The site on diphthamide biosynthesis protein 3 from Neurospora crassa posed a mixed chemical problem. Its prolines, cysteines and tyrosines offered surface to bury, but among them lay exposed backbone, aspartates and a lysine, which cost energy to take out of water unless they find a polar partner. The binder was an antibody Fv.

Target sequence: MSDEEYSIYDEVEIEDMTYDPALQTYSYPCPCGDKFEIALADLQDGQDIAVCPSCSLMVRVIFEVDNLPKAPDAAASIAVSA

Starting design: VH: QVQLQESGPGLVKPSETLSLTCTVSGFSINSGFWHWVRQAPGKGLEWLGVIFEEIYVNYNTPFTSRLTISVDTSKNQFSLKLSSVTAADTAVYYCARSEKWYIDHWGQGTLVTVSS VL: EIVLTQSPDFQSVTPKEKVTITCRASQSVSKFLHWYQQKPDQSPKLLIKHATELVSGIPSRFSGSGSGTDFTLTINSLEAEDAATYYCQQNYSSPYTFGQGTKLEIK

Predicted structure:
């Protein structure tokens, strides 16, 4: 898609996102009332775009890969922050 | 200069449909998120819903069966229809805009009274 | 639905005093808590966004703090024009909700 502006609506620090350890998914509120979502596995694989499934807006997630949680030990705490 | 102005009938009979239009100037209707919020006399604010472009609408749960929010891009307007109204729907109705996660512009509000 | 409970409902205050209004969420809203001021017969006006960020043009006597479930709006030296009703609002999760309001009057 060459509309290079598959527009990044905003950039979000991972520390501001909510992590669900059971689903291993980070989420962030979308202004449309749904949430931007990205899986931990996708972040570990080098992806950094969280997408809102309802309105298709995208945010870029700012993170350090070394600070991502390890799934078994991340249940109650915020993910390790940078 | 951004302005939002509500318009529509100030008196609606019970069981009929309340219909309001918000006319937007200073922004394109395709730039931002467009909300309806109401305030019953002497009461607090109640969010009704939001529309994004002509693509996605999200309604407050009690209103999902009665509320329609829509956009008319050619007139740079968005509208509210609330069916089957009762006296409990008497309120000042505000249209509002958010670009981000918070409402940054509000209309002046219009009182709609539901009465026989 | 996330319920926001403000305290107090009403407060009569002397000019120049510090005023504190609290907002408690029934579950975490992270930083997605915003404060509005509504003067009689006027539309609401945004004061504080994302719990702590003062909006441009709002006097510096207003400040916000908190994250998660407990939030505070502070007016550090109340002025007469601050008499209004104050609402917190969350947009962490739909439906978006407002607190019930805190009315401030000047003694």
């Amino acid at each position: 898609m060459s509309d290079e502006e598959y527009s990044i609506y905003d950039e979000v620090e991972i520390e501001d996102m909510t992590y669900d350890p059971a689903l291993q998914t980070y989420s962030y509120p979308c202004p449309c009332g749904d949430k931007f979502e990205i899986a931990l596995a996708d972040l570990q694989d080098g992806q950094d775009i969280a997408v809102c499934p309802s309105c298709s807006l995208m945010v870029r997630v700012i993170f350090e890969v070394d600070n991502l949680p390890k799934a078994p030990d991340a249940a109650a705490s915020i993910a390790v922050s940078a | 200069q951004v302005q939002l102005q509500e318009s529509g009938p100030g008196l609606v009979k019970p069981s009929e449909t309340l219909s309001l239009t918000c006319t937007v100037s200073g922004f394109s209707i395709n730039s931002g998120f467009w909300h309806w919020v109401r305030q019953a006399p002497g009461k607090g604010l109640e969010w009704l819903g939001v529309i994004f472009e002509e693509i996605y609408v999200n309604y407050n749960t009690p209103f999902t069966s009665r509320l329609t929010i829509s956009v008319d891009t050619s007139k740079n307007q968005f509208s509210l229809k609330l069916s089957s109204v009762t006296a409990a729907d008497t309120a000042v109705y505000y249209c509002a805009r958010s670009e981000k996660w918070y409402i940054d512009h509000w209309g002046q509000g219009t009182l709609v009274t539901v009465s026989s | 639905e996330i319920v926001l409970t403000q305290s107090p409902d009403f407060q009569s205050v002397t000019p120049k005093e510090k005023v504190t209004i609290t907002c408690r969420a029934s579950q975490s809203v992270s930083k997605f808590l915003h404060w509005y001021q509504q003067k009689p017969d006027q539309s609401p006006k945004l004061l504080i966004k994302h719990a702590t960020e003062l909006v441009s043009g709002i006097p510096s006597r207003f400040s916000g703090s908190g994250s998660g479930t407990d939030f505070t709006l502070t007016i550090n030296s109340l002025e007469a024009e601050d008499a209004a009703t104050y609402y917190c609002q969350q947009n962490y999760s739909s439906p978006y909700t407002f607190g019930q309001g805190t009315k401030l009057e000047i003694k």

All structures and binding outcomes here were computed, and none came from an assay. Residues were numbered sequentially along each chain, not by an antibody scheme. A script chose the swaps and applied them to the baseline, meaning the best design so far.

In the starting model, the antibody loops surrounded the target stretch from Tyr28 to Lys35. Heavy-chain residues also reached target Tyr9, Asp10, Ser54, Cys55 and Leu57, while light-chain residues reached Asp16 and Thr18.

## Trial 1: heavy-chain 100

The heavy-chain Lys100Ile variant, modelled with the target, appeared to be a far weaker binder and was dropped. The CDR-H3 lysine had formed a salt bridge with target Asp10. Isoleucine removed the charge and put a stiff, branched side chain in the loop, but the complex could not be modelled reliably, so the cause remained open.

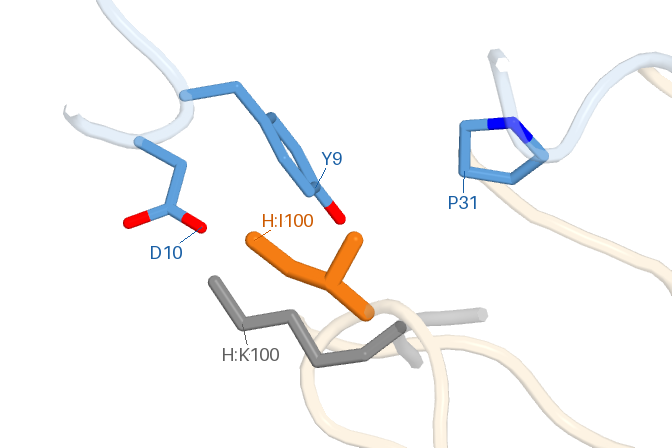
Heavy-chain Lys100Ile, with the old side chain in gray, the new one in orange, and target Tyr9, Asp10 and Pro31 in blue. These views use one predicted model apiece and draw its polar contacts as dashes; the text follows the consensus of the predictions, so the two can differ.

## Trial 2: light-chain 94

Following light-chain Ser94Ile, predicted binding was essentially unaltered, and the baseline stood. Both side chains rested against target Gly33, so the added hydrocarbon in CDR-L3 found no new partner. Elsewhere, gains in packing came with losses, including the hydrogen bond from light-chain Tyr92 to target Thr18.

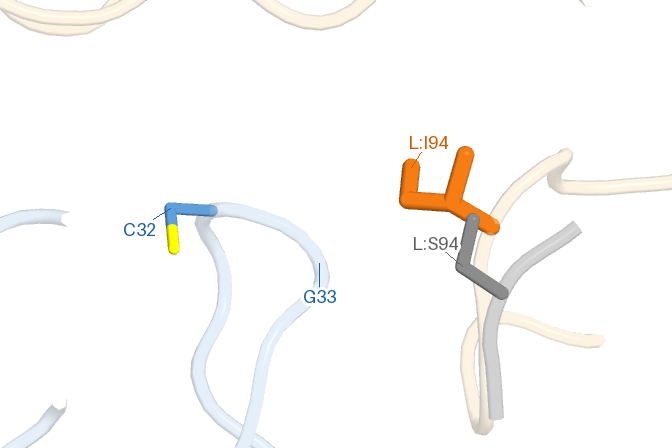
Light-chain Ser94Ile beside target Cys32 and Gly33.

## Trial 3: heavy-chain 56 and 100, light-chain 93

After heavy-chain Tyr56His and Lys100Phe together with light-chain Ser93Asp, the predicted affinity was higher, and all three entered the baseline. In CDR-H2, Tyr56 had lain against target Cys32 and Ser54, whereas histidine hydrogen-bonded to the Ser54 backbone and touched Cys55. Heavy-chain Phe100 exchanged the salt bridge to target Asp10 for packing against Tyr9. Light-chain Asp93 paired with the positive charge of target Lys35, where serine had made no lasting contact. Heavy-chain Asn58 lost its hydrogen bond to the target Cys32 backbone. Since the swaps came together, none could be credited alone.

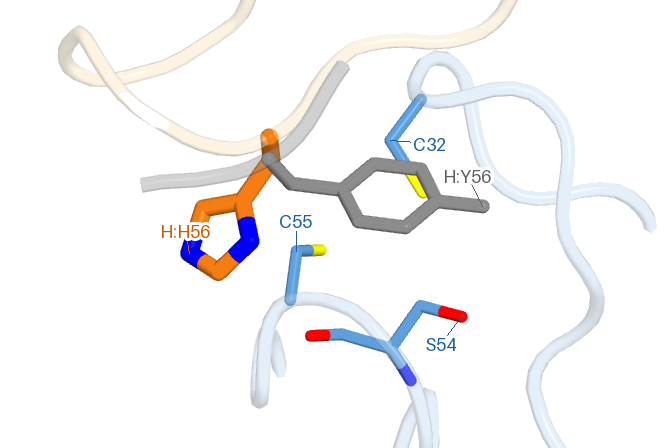
Heavy-chain Tyr56His with target Cys32, Ser54 and Cys55.

## Trial 4: heavy-chain 56

Grafting heavy-chain His56Trp onto the baseline loosened its modelled grip, so histidine stayed. Tryptophan covered target Ser54 and Cys55 but lacked the hydrogen bond to the Ser54 backbone, although heavy-chain Asn58 regained its bond to target Cys32. The double ring may have been too bulky to sit comfortably against this target loop.

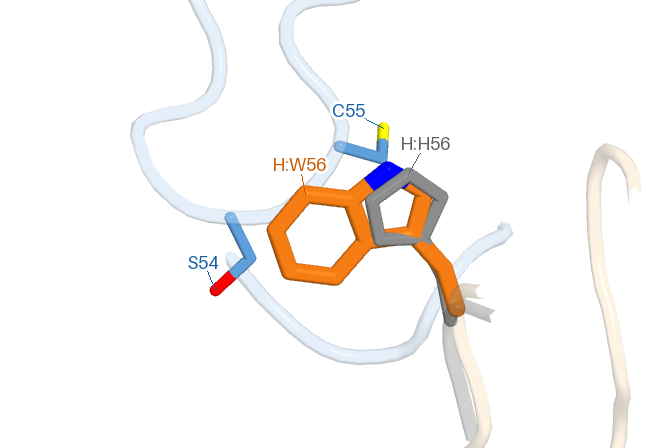
Heavy-chain His56Trp next to target Ser54 and Cys55.

## Trial 5: heavy-chain 52

Modelled in the complex, the heavy-chain Phe52Lys variant seemed no different as a binder and was not kept. The CDR-H2 ring had packed against target Cys55 and Leu57, while lysine only grazed Cys55. Heavy-chain Ile55 picked up contact with that cysteine and heavy-chain His56 shifted, so the neighbours may have compensated.

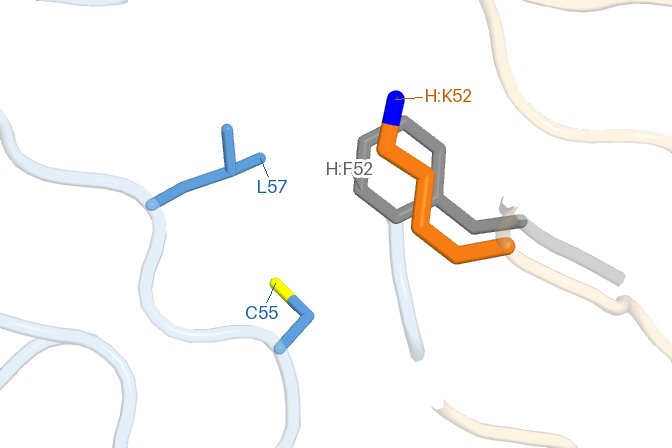
Heavy-chain Phe52Lys with target Cys55 and Leu57.

## Trial 6: light-chain 96

Following light-chain Tyr96Thr, computed binding was about the same, and the baseline kept tyrosine. This CDR-L3 residue had hydrogen-bonded to the backbone of target Cys30 and Pro31 and leaned on Gly33. Threonine made no persistent contact. Those bonds apparently contributed little net energy, as can happen when water serves the same groups equally well.

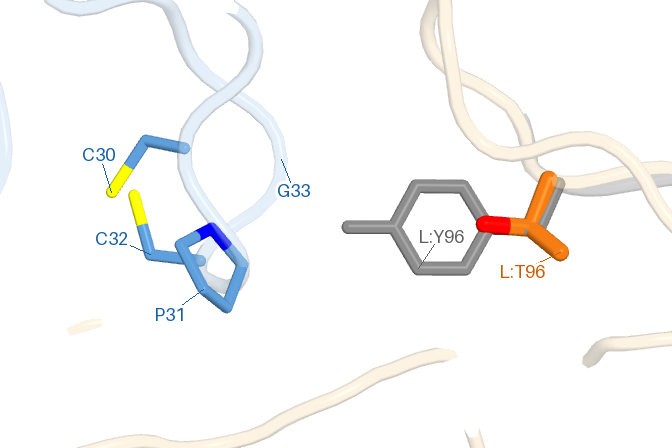
Light-chain Tyr96Thr facing target Cys30, Pro31, Cys32 and Gly33.

## Trial 7: heavy-chain 101

After heavy-chain Trp101Ile, the predicted affinity was much the same, and the swap was set aside. The CDR-H3 tryptophan had spanned target Tyr9, Asp10, Tyr28, Pro29 and Pro31, with a hydrogen bond to the Pro29 backbone. Isoleucine kept only the packing against Tyr28 and the prolines, suggesting that tryptophan's broad footprint overstated its value.

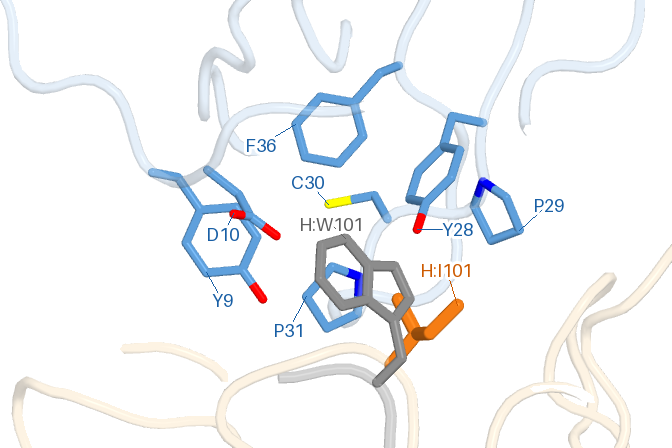
Heavy-chain Trp101Ile among target residues including Tyr9, Tyr28, Pro29 and Pro31.

## Trial 8: light-chain 93

Putting light-chain Asp93Glu into the baseline left its predicted grip about unchanged, and aspartate stayed. Glutamate carried the same charge on a longer arm, yet merely brushed target Lys35 instead of forming the salt bridge. That close pairing was therefore probably not decisive by itself.

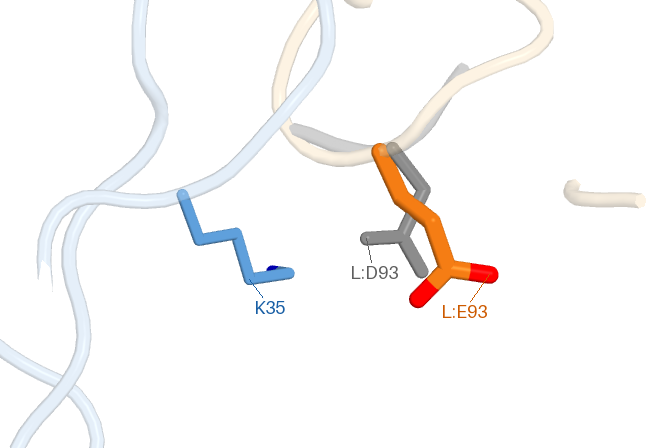
Light-chain Asp93Glu near target Lys35.

## Trial 9: heavy-chain 102

The heavy-chain Tyr102Trp variant appeared in modelling to be a stronger binder and became the baseline. Neither residue held a steady contact with the target, and no other contacts changed, so the interface did not explain the gain. The larger ring may have supported CDR-H3 from within the antibody.

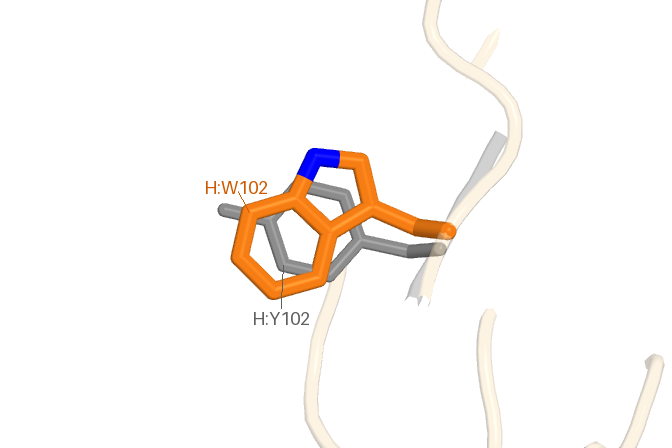
Heavy-chain Tyr102Trp, with no target residue close enough to draw.

## Trial 10: heavy-chain 56

Following the heavy-chain reversion His56Tyr, predicted binding hardly moved, and histidine remained. Tyrosine gave up the hydrogen bond to target Ser54 and the contact with Cys55, returning to lie against Cys32 and Ser54. Heavy-chain Asn58 again bonded to the target Cys32 backbone. The two arrangements seemed to be comparable ways of satisfying exposed backbone.

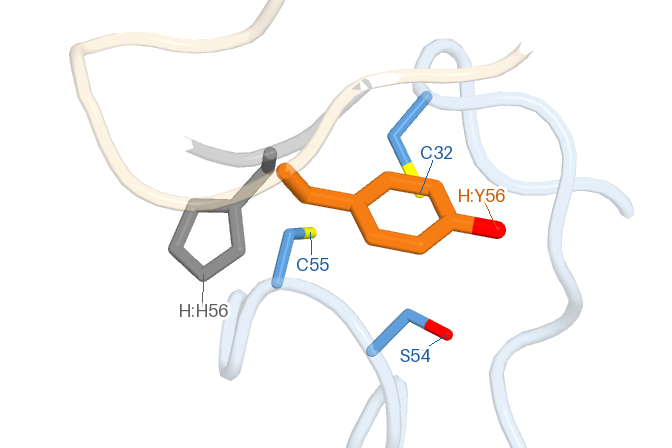
Heavy-chain His56Tyr alongside target Cys32, Ser54 and Cys55.

## Trial 11: heavy-chain 50 and 101, light-chain 31

After heavy-chain Val50Tyr and Trp101Val with light-chain Lys31His, the computed affinity was far lower, and all were discarded. Heavy-chain Val50 had lightly touched target Pro31 and Cys32, heavy-chain Trp101 had covered the patch around target Pro29, and light-chain Lys31 in CDR-L1 had formed a salt bridge with target Asp16. No trustworthy binding geometry emerged for the variant. Crowding by tyrosine, reduced packing and the lost charge pair were all plausible causes that could not be separated.

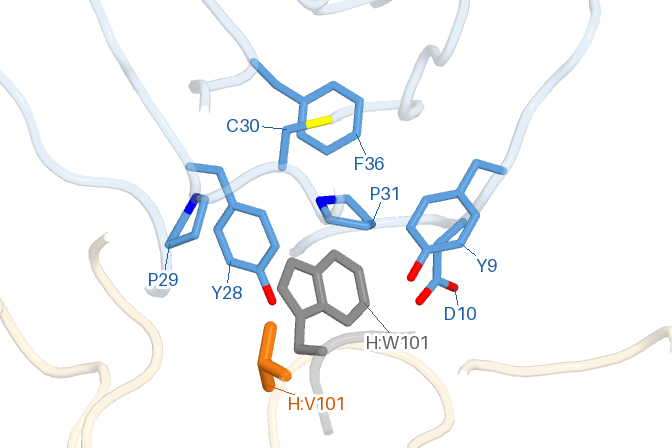
Heavy-chain Trp101Val with nearby target residues including Tyr28, Pro29 and Pro31.

## Trial 12: light-chain 32

Introducing light-chain Phe32Trp weakened the baseline's modelled hold on the target, and phenylalanine stayed. Either CDR-L1 ring sat against target Tyr28 and Pro29, so the contacts gave no clear reason. Tryptophan's extra bulk reached nothing new and perhaps fitted the same space less well.

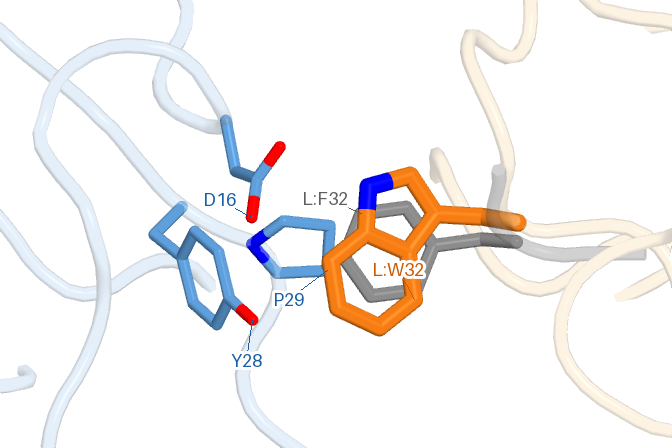
Light-chain Phe32Trp with target Asp16, Tyr28 and Pro29.

## Trial 13: heavy-chain 100

The heavy-chain Phe100Lys variant, modelled with the target, seemed about equal as a binder and was not adopted. Lysine preserved the packing against target Tyr9, added a hydrogen bond to its backbone and restored the salt bridge with Asp10. An aromatic ring and a long cation thus both served here, which hinted that isoleucine's trouble in trial 1 lay more in its branched shape than in its lack of charge.

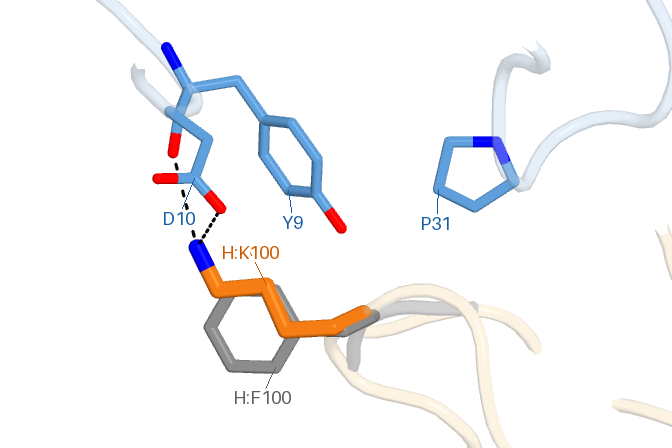
Heavy-chain Phe100Lys beside target Tyr9, Asp10 and Pro31.

## Trial 14: heavy-chain 101

Following heavy-chain Trp101Val alone, predicted binding was reduced, and the baseline stood. Valine touched target Pro29 and Pro31 but lost Tyr9, Asp10, Tyr28 and the backbone hydrogen bond. Heavy-chain Phe33 also left target Tyr9, and light-chain Tyr96 lost its bonds to target Pro31 and Gly33. Because isoleucine had been tolerated, losing the tryptophan ring seemed an incomplete explanation.

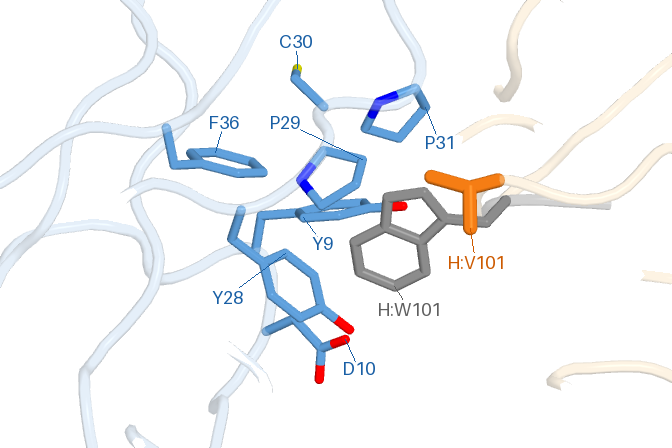
Heavy-chain Trp101Val among target residues including Tyr9, Asp10, Pro29 and Pro31.

## Trial 15: heavy-chain 101

After heavy-chain Trp101Thr, the predicted affinity was slightly higher, and threonine joined the baseline. Of tryptophan's contacts it retained only packing against target Pro29, and light-chain Tyr96 lost its bond to target Pro31. The contacts did not account for the gain. Threonine resembles valine with a hydroxyl replacing a methyl, so its polarity may have better suited a spot that a small side chain left open to water.

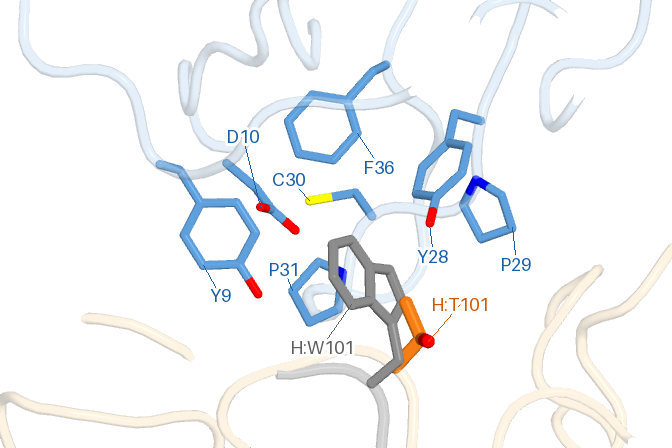
Heavy-chain Trp101Thr near target residues including Tyr28, Pro29 and Pro31.

## Trial 16: heavy-chain 53

Grafting heavy-chain Glu53Leu onto the baseline left its computed grip much as it was, and glutamate stayed. Neither side chain engaged the target steadily. Elsewhere in CDR-H2, Val50 and His56 gained contact with target Cys32 and heavy-chain Ile55 with target Cys55, while the histidine lost its previous contacts. These shifts apparently balanced out.

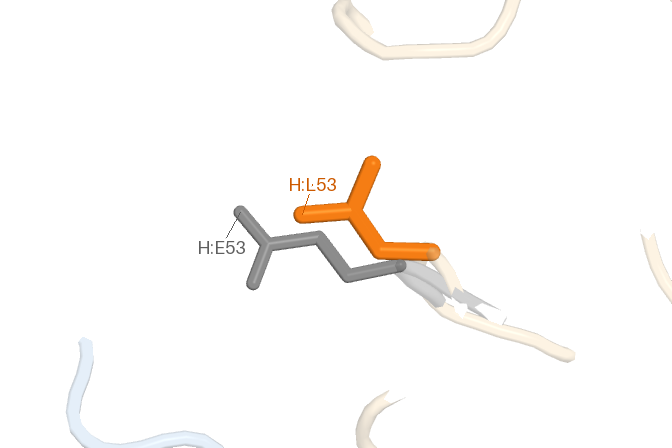
Heavy-chain Glu53Leu, with no target residue near enough to be shown.

## Trial 17: light-chain 96

The light-chain Tyr96Phe variant seemed a slightly stronger binder in the modelled complex and became the baseline. Removing the hydroxyl ended the hydrogen bonds to the backbone of target Cys30 and Gly33, but the ring stayed against Gly33. Light-chain Tyr92 settled onto target Pro29 as heavy-chain Thr101 eased away. Burying the hydroxyl may have cost a little more than its bonds repaid, consistent with the earlier tolerance of threonine here.

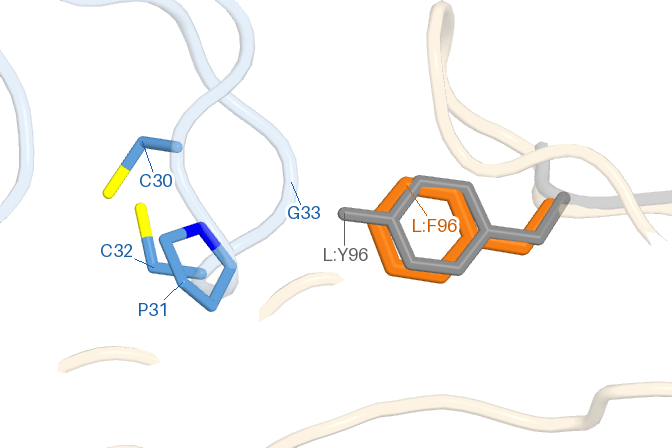
Light-chain Tyr96Phe facing target Cys30, Pro31, Cys32 and Gly33.

## Trial 18: heavy-chain 101, light-chain 93 and 96

Following heavy-chain Thr101Trp with light-chain Asp93Ser and Phe96Tyr, predicted binding was reduced, and these reversions were rejected. Tryptophan recovered its wide footprint and tyrosine its backbone hydrogen bonds. However, target Lys35 lost both its salt bridge and its hydrogen bond with light-chain Tyr92, while light-chain Ser94 parted from target Gly33 and heavy-chain Phe100 from target Asp10. No single swap could be blamed, but the restored contacts evidently brought no net benefit.

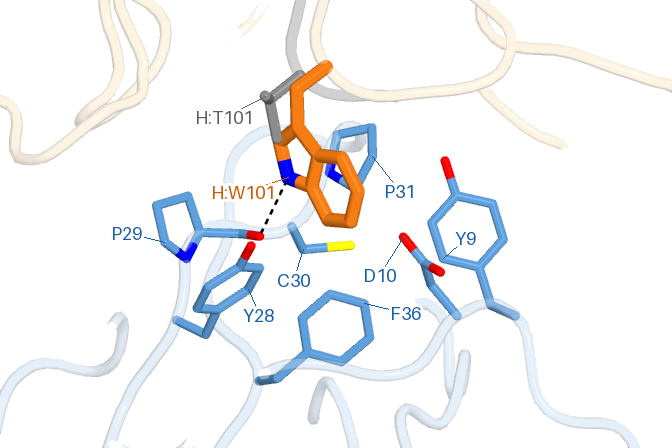
Heavy-chain Thr101Trp among target residues including Tyr9, Asp10, Tyr28 and Pro29.

## Trial 19: heavy-chain 33, 56 and 100

After heavy-chain Phe33Pro, His56Tyr and Phe100Asp, the expected affinity was far lower, and the baseline was retained. In CDR-H1, Phe33 had bridged target Tyr9, Pro31, Cys32 and Leu57, of which proline reached only Pro31, and heavy-chain Phe52 shifted onto the vacated surface. Heavy-chain Tyr56 touched only target Cys55. Heavy-chain Asp100 left target Tyr9 and Asp10 to hydrogen-bond with Tyr28. Loss of a central ring and repulsion between the aspartates were reasonable suspects, though neither was tested alone.

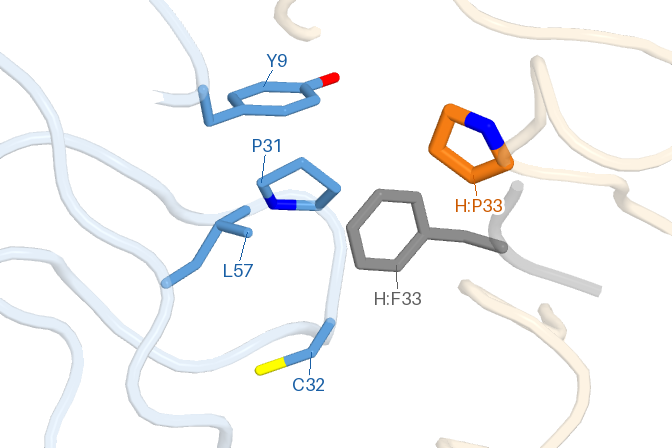
Heavy-chain Phe33Pro with target Tyr9, Pro31, Cys32 and Leu57.

## The resulting design

The best design was the baseline set in trial 17, predicted to bind far better than the start. It carried heavy-chain Tyr56His, Lys100Phe, Trp101Thr and Tyr102Trp with light-chain Ser93Asp and Tyr96Phe, and its interface was modelled with confidence.

Final design: VH: QVQLQESGPGLVKPSETLSLTCTVSGFSINSGFWHWVRQAPGKGLEWLGVIFEEIHVNYNTPFTSRLTISVDTSKNQFSLKLSSVTAADTAVYYCARSEFTWIDHWGQGTLVTVSS VL: EIVLTQSPDFQSVTPKEKVTITCRASQSVSKFLHWYQQKPDQSPKLLIKHATELVSGIPSRFSGSGSGTDFTLTINSLEAEDAATYYCQQNYDSPFTFGQGTKLEIK

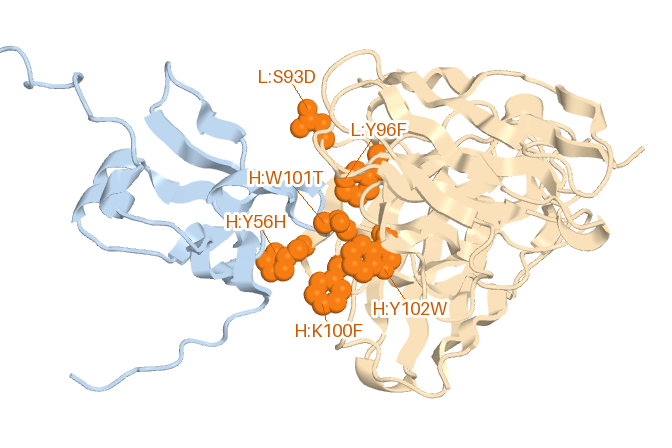
The whole final complex, with the target in pale blue, the binder in pale orange and the side chains that differ from the start as orange spheres.

## What the predictions favored

The predictions favored aromatic rings over the target's nonpolar centre: heavy-chain Phe33 across Tyr9, Pro31, Cys32 and Leu57, light-chain Phe32 and Tyr92 around Pro29, and light-chain Phe96 on Gly33. Heavy-chain Phe52 covered target Cys55 and Leu57 but tolerated lysine. Complementary charges flanked these rings, with light-chain Lys31 at target Asp16 and light-chain Asp93 at target Lys35, although neither charge was removed on its own.

Heavy-chain position 56 suited histidine or tyrosine, and heavy-chain 100 suited phenylalanine or lysine. Threonine was narrowly preferred at heavy-chain 101, and tryptophan was preferred at heavy-chain 102 despite making no steady target contact. A wider footprint or extra hydrogen bonds did not reliably improve predicted binding.

The predictions argued against tryptophan at heavy-chain 56 or light-chain 32, isoleucine at heavy-chain 100 and valine at heavy-chain 101. Heavy-chain Pro33, Tyr50 and Asp100 and light-chain His31 also warranted caution, though they appeared only within combinations that fared far worse.